Scientist: The target is an FtsK domain-containing protein: MATIQDLNKTLAAYGYAIIATPDADDAAKALTRAAESYLVRGDDVRVIDGASTGSFDGLVEQGAALATTAHAANRVIDQLTVELSHRRKRIGAQSWADMPKSTRPDRIVVFVDAYETITQSSIGRRLRLAEKAANIAGQGAAVGVFLVGFMRTVKPEQVSGGIAA

The starting binder is a nanobody, numbered sequentially along its chain: EVQLLESGGGLVQPGGSLRLSCAASGRTISDYDMAWFRQAPGKERELVSEIRTSGYIFYADSVKGRFTISRDNSKNTLYLQMNSLKPEDTAVYYCNAFRIRKGSSDDYWGQGTLVTVSS

Here is the predicted structure of the unmutated complex.
């Protein structure tokens, strides 16, 4: 099982990560530790509490933004979709990773707990959250936007670019 | 920091109209994605309509063509004009103000106003 400290390597190599953590409490702890590591760097950390557990309220006090419903998650994802388009225009053909820190936009890291729960919910399917989130995962790293999804169950064919449990 | 107070609910016959108001205090609503949600007894709360800071407006299919969302920034008030009301529109209607950005997440709700559509 890949560890959470390999997350930066995974994001650099694949642009996103899907992490299998069957136990909800272990997932919350792992997500929190990972989010804190980006927060201390001054990164823009956004957390989607996909099962509405309430486990991430403490991260708000540390500077994270939090969404706890499928509608709030959709608003976050839609905002990021617009941001990707804006950043692509702004940085042109450059890769975000190759830009000088003085000129590149902030790193945004979006953590999605219970990824399959929220994307497969009735509201999540109606809003096409899975498709939108996949676009963030596939297109975002080039402009400094990274998605980290936590799943309670990962089938072998669903693991891509990520750290398997 | 943002308080939302809905008003304008009541009892109305099918085919009738109501205008809901949501008065905001504490912060200017022009900085927020504003929305109306509703919840009928025994059902999940559902999004009715939304007006985003970008100007994008959304309507649920069940209300499209009958309901109109608007805001008056000078009065810091969100509105929902509800025409051609049907019994299935009966619900508690909630005002919502949402804003998320680096270091800040705001998700404010009013206490709701009851709309009853019945003969």
């Amino acid at each position: 099982m890949a560890t959470i400290q390999d997350l930066n390597k995974t994001l650099a190599a694949y642009g996103y990560a899907i992490i299998a953590t069957p136990d909800a409490d272990d997932a919350a702890k792992a997500l929190t530790r990972a989010a804190e590591s980006y927060l201390v760097r001054g990164d823009d950390v956004r957390v989607i509490d996909g099962a509405s557990t309430g486990s991430f309220d403490g991260l708000v006090e540390q500077g994270a933004a939090l969404a706890t419903t499928a509608h709030a998650a959709n608003r976050v994802i839609d905002q990021l979709t617009v941001e990707l388009s804006h950043r692509r225009k702004r940085i042109g053909a450059q890769s975000w990773a190759d830009m000088p820190k003085s000129t590149r936009p902030d790193r945004i890291v979006v953590f999605v707990d219970a990824y399959e729960t929220i994307t497969q919910s009735s509201i999540g399917r109606r809003l096409r959250l899975a498709e939108k989130a996949a676009n963030i995962a596939g297109q975002g790293a080039a402009v400094g936007v990274f998605l980290v999804g936590f799943m309670r169950t990962v089938k072998p064919e669903q693991v891509s670019g990520g750290i398997a449990a | 920091e943002v308080q939302l107070l809905e008003s304008g609910g009541g009892l109305v016959q099918p085919g009738g109209s109501l205008r809901l108001s949501c008065a905001a205090s504490g912060r200017t609503i022009s900085d927020y994605d504003m929305a109306w949600f509703r919840q009928a007894p025994g059902k999940e709360r559902e999004l009715v309509s939304e007006i985003r800071t970008s100007g994008y407006i959304f309507y649920a299919d069940s209300v499209k063509g009958r309901f109109t969302i608007s805001r008056d920034n000078s009065k810091n008030t969100l509105y929902l004009q509800m025409n051609s009301l049907k019994p299935e529109d009966t619900a508690v209607y909630y005002c919502n103000a949402f804003r998320i950005r680096k270091g800040s997440s705001d998700d404010y709700w009013g206490q709701g106003t009851l709309v009853t559509v019945s003969s």

How does it sit?

Colleague: Every structure and outcome here is computed, and none is measured. In CDR2, Glu50 and Arg52 form salt bridges with target Arg75 and Asp78, while framework Phe37 rests on target His71. In CDR3, Asn96 hydrogen-bonds to target Arg75, Phe98 lies against target Ala72 and Arg75, and Ile100 covers target Ala65 and Val76. Further along, Lys102 pairs with target Asp106, and Gly103 and Ser105 bond to the target's backbone.

Scientist: Tell me plainly whether Ser54Thr helps or harms binding.

Colleague: Neither, really, in the prediction. Neither side chain makes steady contact from this CDR2 position. Binder Ile100 gains a backbone hydrogen bond to target Gln79, but the starting sequence remains the working design.

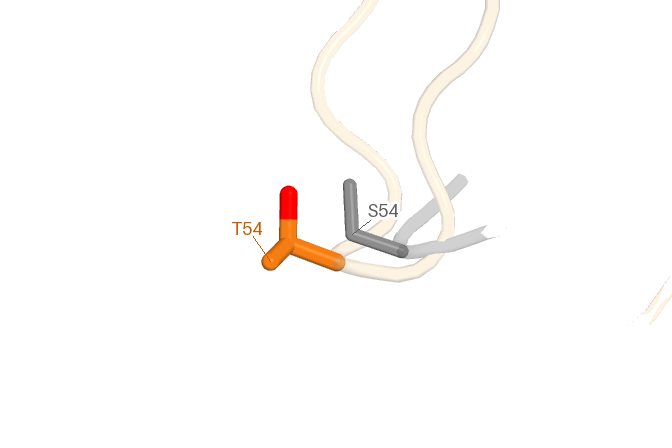
Ser54Thr is shown with the old side chain gray and the new one orange; target residues, otherwise blue, are too distant to appear. The close-ups each come from a single predicted structure, whose polar contacts are dashed; some don't hold up in repeat predictions, and the text doesn't count them.

Scientist: Does the Arg52Phe candidate still hold onto the target as well as before?

Colleague: No, it is predicted to hold on far less well. Phenylalanine cannot keep the salt bridge to target Asp78, and no reliable pose emerges to show anything replacing it.

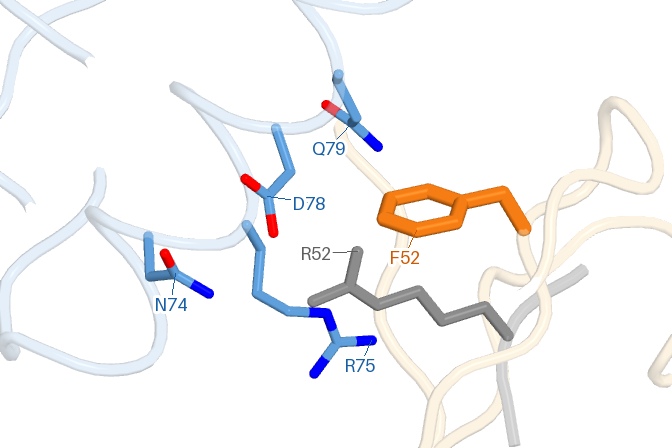
Arg52Phe is shown with target Asn74, Arg75, Asp78 and Gln79.

Scientist: Do Ile100Leu, Gly103Tyr and Ser104Tyr together hurt binding?

Colleague: Yes, they badly hurt predicted binding. Binder Gly103 had a backbone bond to target Gly63, and binder Ser104 only grazed target Ala65. Bulky rings may distort this loop, or leucine may fit poorly between target Ala65 and Val76, but the pose is too uncertain to say.

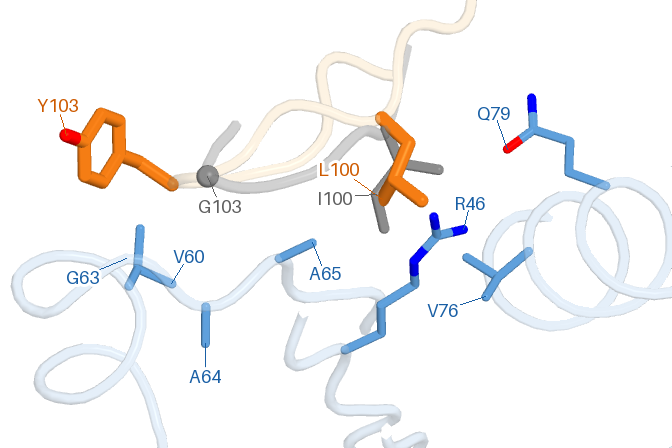
Ile100Leu and Gly103Tyr appear beside target Gly63, Ala65, Val76 and Gln79.

Scientist: Does combining Asn96Ile, Ile100Leu and Lys102His weaken binding?

Colleague: Yes, greatly, in the prediction, and no convincing pose remains. Isoleucine cannot supply asparagine's side-chain hydrogen bond to target Arg75. Histidine, shorter and mostly neutral, probably loses the bridge to target Asp106. No single edit can be blamed.

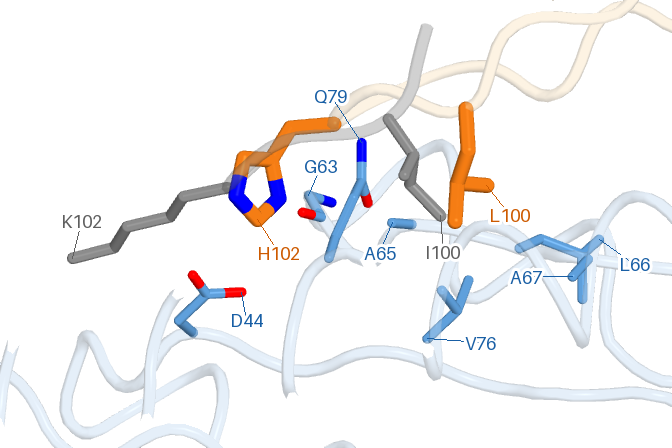
Ile100Leu and Lys102His are drawn with target Asp44, Ala65 and Val76.

Scientist: What consequence does Ser105Leu have for binding?

Colleague: Predicted binding becomes stronger, and the edit enters the working design. Serine's hydrogen bond to the backbone of target Leu66 goes, but leucine spreads across the target strand at Ala65, Leu66 and Ala67. Binder Ile100 also gains contact with target Arg46 and Gln79. Covering that nonpolar stretch seems worth more than the bond.

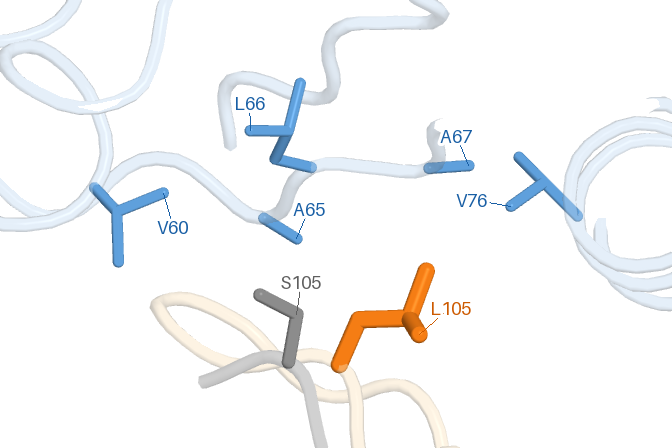
Ser105Leu is shown against target Ala65, Leu66 and Ala67.

Scientist: Sort the candidate with Arg52His, Asn96Asp, Phe98Trp and Leu105Met: stronger binder, weaker binder, or no change.

Colleague: A much weaker predicted binder, with no dependable pose. The edits alter the partners of target Asp78, Arg75 and the nonpolar strand all at once, so the cause is unresolved.

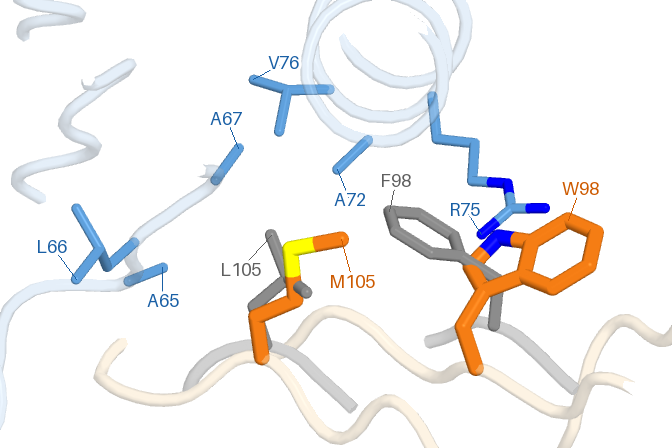
Leu105Met and Phe98Trp appear with target Ala65, Leu66, Ala67 and Arg75.

Scientist: Do Arg52Phe, Tyr56Glu and Phe58Leu together help or harm?

Colleague: They help predicted binding, and all join the working design. Binder Phe52 trades the salt bridge for packing along the target helix at Asp78, Gln79 and Val82. Binder Glu56 hydrogen-bonds to target His86 and binder Leu58 brushes target Asp78, where the old rings made no steady contact. Arg52Phe fared badly alone, so its value apparently depends on these neighbours or on binder Leu105.

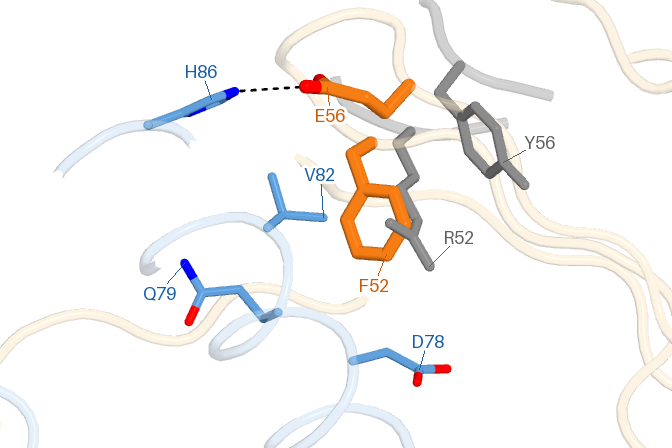
Arg52Phe and Tyr56Glu are drawn beside target Asp78, Gln79, Val82 and His86.

Scientist: With Glu50Arg, Phe98Tyr and Lys102Ile, does it hold on as well?

Colleague: No, it is expected to hold on far less well, and its placement is uncertain. Arginine would face a like charge in target Arg75, tyrosine adds a hydroxyl near target Val76, and isoleucine cannot pair with target Asp106. Any of these could contribute.

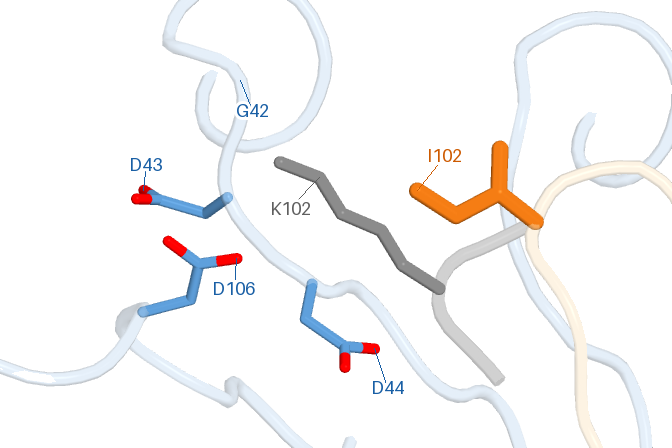
Lys102Ile is laid onto the earlier design's pose, beside target Gly42, Asp44 and Asp106.

Scientist: Does Phe98Leu hurt binding?

Colleague: Yes, it severely hurts modelled binding. Leucine still touches target Arg75 but loses target Val76, and binder Ile100 comes off target Ala65. The broad ring probably both fills this spot and supports the loop.

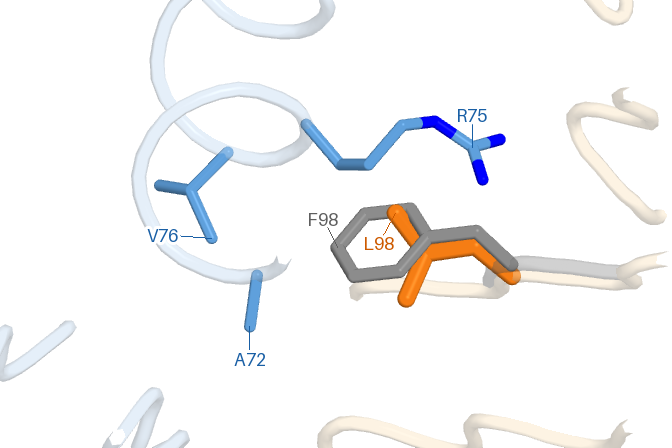
Phe98Leu is shown with target Ala72, Arg75 and Val76.

Scientist: Do Asp31Asn, Thr53Ser, Ser54Thr and Asp106Glu in the binder weaken binding?

Colleague: No, they strengthen predicted binding, and the working design takes them all. Binder Thr54 rests against target His86, which serine only skimmed, and binder Glu56 gains contact with target Val82. The other edited residues make no steady contact. Threonine's extra methyl may help, but Ser54Thr alone was neutral earlier, so the credit stays with the group.

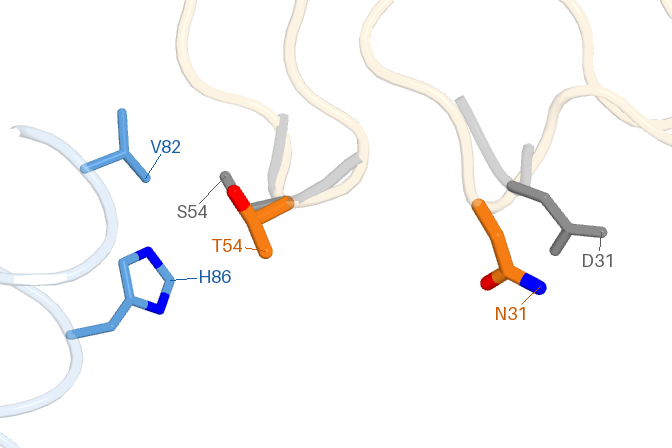
Ser54Thr and Asp31Asn appear with target Val82 and His86.

Scientist: What does Lys102Asn do to binding?

Colleague: Computed binding becomes much weaker. Lysine bonded to the backbone of target Gly42, lay against target Asp44 and bridged to target Asp106. Asparagine merely grazes target Gly63, and binder Ile100 loses some packing too. This acidic patch seems to need reach and positive charge.

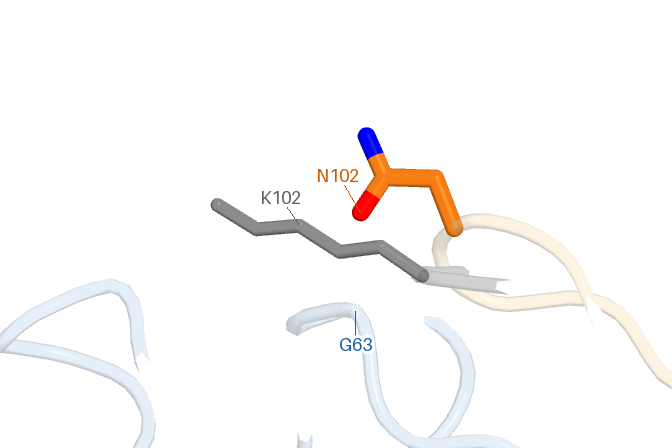
Lys102Asn is shown near target Gly63, with the old binder laid onto the new pose.

Scientist: Is the candidate with Asp33Tyr, Ala35Asp, Phe52Met and Glu56Phe stronger, weaker or unchanged?

Colleague: Far weaker, as modelled. In CDR1, Tyr33 meets target Gln79 in place of a backbone bond to target Arg75, and Asp35 gains a salt bridge with that arginine. But binder Met52 and Phe56 lose steady contact with the target helix from Asp78 to His86, and some framework contacts go. Those losses plausibly outweigh the gains.

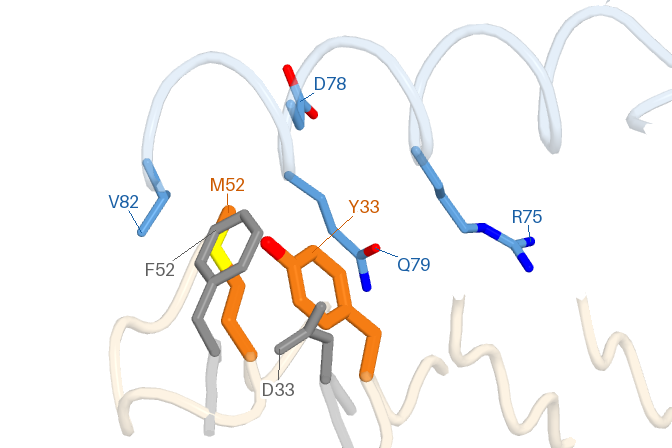
Asp33Tyr and Phe52Met are drawn with target Arg75, Asp78, Gln79 and Val82.

Scientist: Tell me whether Asp33Trp, Phe98Glu, Lys102Ile and Leu105Ala help or harm.

Colleague: They greatly harm predicted binding, leaving no trustworthy pose. The candidate gives up the ring over target Val76, the charge facing target Asp106 and the bulk against target Ala67, while enlarging a CDR1 side chain. Their effects cannot be separated.

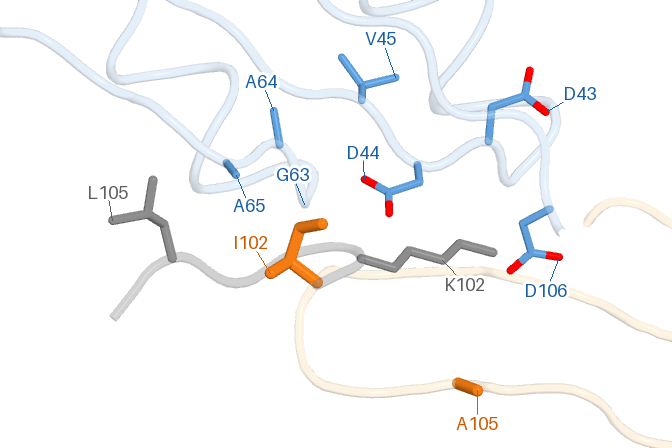
Lys102Ile and Leu105Ala appear beside target Asp44, Ala65 and Asp106.

Scientist: Does the candidate with Asn96Tyr, Phe98Gln and Arg101Gln hold on as well as before?

Colleague: No, its predicted hold is far poorer, with no settled pose. Binder Arg101 touched the target only lightly, so disturbing the bond and packing around target Arg75 is the likelier cause, though unproven.

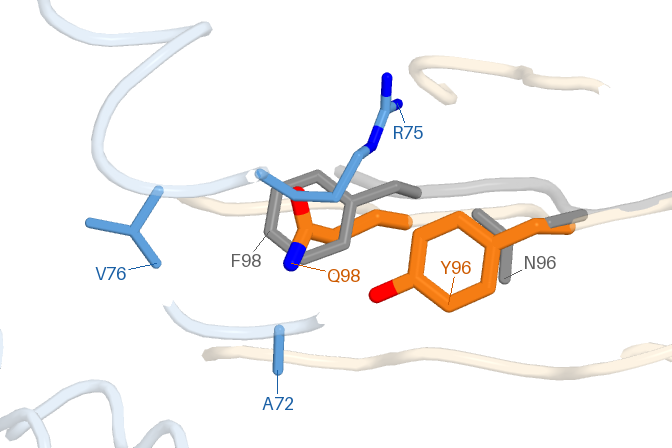
Phe98Gln and Asn96Tyr are shown with target Ala72, Arg75 and Val76.

Scientist: Does Glu50Ile hurt binding?

Colleague: Yes, predicted binding falls sharply. Glutamate lay against target Arg75 and Asp78 and formed a salt bridge with the arginine, whereas isoleucine scarcely reaches either. That pairing apparently outweighs the cost of a negative charge near target Asp78.

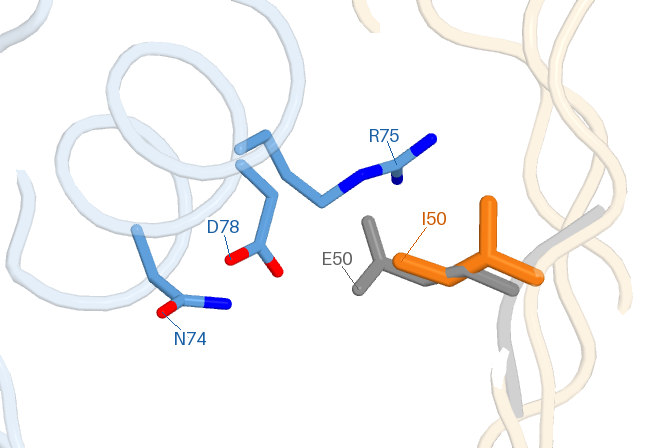
Glu50Ile is drawn beside target Asn74, Arg75 and Asp78.

Scientist: Do Asp33His, Phe98Gly and Leu105Ile weaken binding?

Colleague: Yes, by a wide margin in the prediction. The pose shifts, with binder His33 bonding to the backbone of target Arg75 and binder Ile105 lying on target Ala65 and Leu66. Glycine loses nearly all the ring's packing, which echoes Phe98Leu, although its effect is not isolated here.

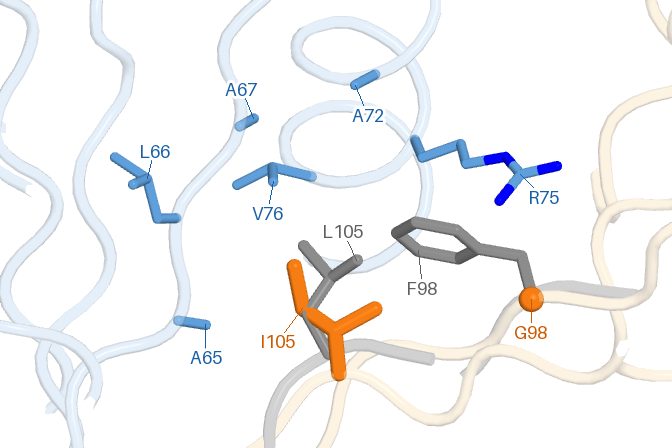
Leu105Ile and Phe98Gly appear with target Ala65, Leu66, Arg75 and Val76.

Scientist: What follows from Phe52Gln, Thr54Ile, Glu56Arg and Arg101Gly?

Colleague: Modelled binding becomes far weaker. Binder Ile54 still meets target His86, and binder position 101 stays marginal. Binder Gln52 and Arg56, however, only brush target Val82, and the hydrogen bond to target His86 is gone. A looser fit along the helix probably explains it.

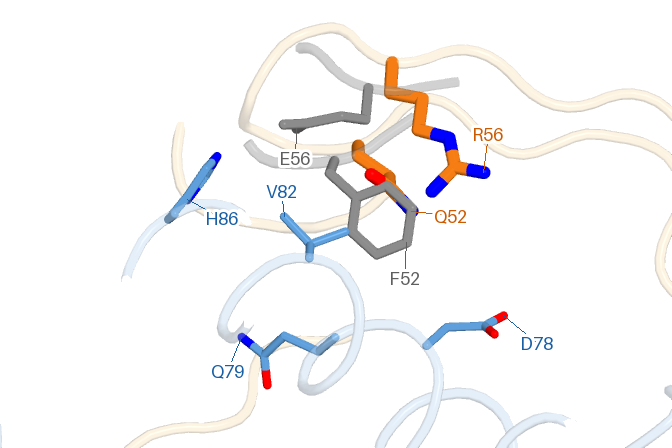
Phe52Gln and Glu56Arg are shown with target Asp78, Gln79, Val82 and His86.

Scientist: Which design is best overall?

Colleague: The one carrying Asp31Asn, Arg52Phe, Thr53Ser, Ser54Thr, Tyr56Glu, Phe58Leu, Ser105Leu and Asp106Glu. It is predicted to bind far better than the start, with a confidently modelled interface: EVQLLESGGGLVQPGGSLRLSCAASGRTISNYDMAWFRQAPGKERELVSEIFSTGEILYADSVKGRFTISRDNSKNTLYLQMNSLKPEDTAVYYCNAFRIRKGSLEDYWGQGTLVTVSS

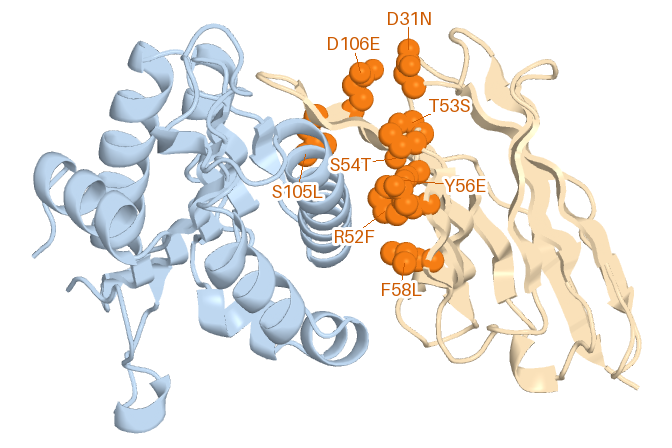
The final complex shows the target in pale blue and the binder in pale orange, with side chains that differ from the start as orange spheres.

Scientist: So what does this target want from a binder?

Colleague: The predictions favor surrounding target Arg75 with an acid at binder position 50, a hydrogen-bonding asparagine at 96 and a phenylalanine at 98. They favor a long, positive side chain at 102 for the target's acidic patch, and leucine at 105 for its nonpolar strand. Single edits support all of these except Asn96, which, like binder Ile100 and Gly103, changes only in groups.

Along the target helix from Asp78 to His86, they favor binder Phe52, Thr54 and Glu56 as a set. They argue against removing the charges at binder positions 50 and 102, shrinking the ring at 98, or giving up the salt bridge at 52 without supporting edits.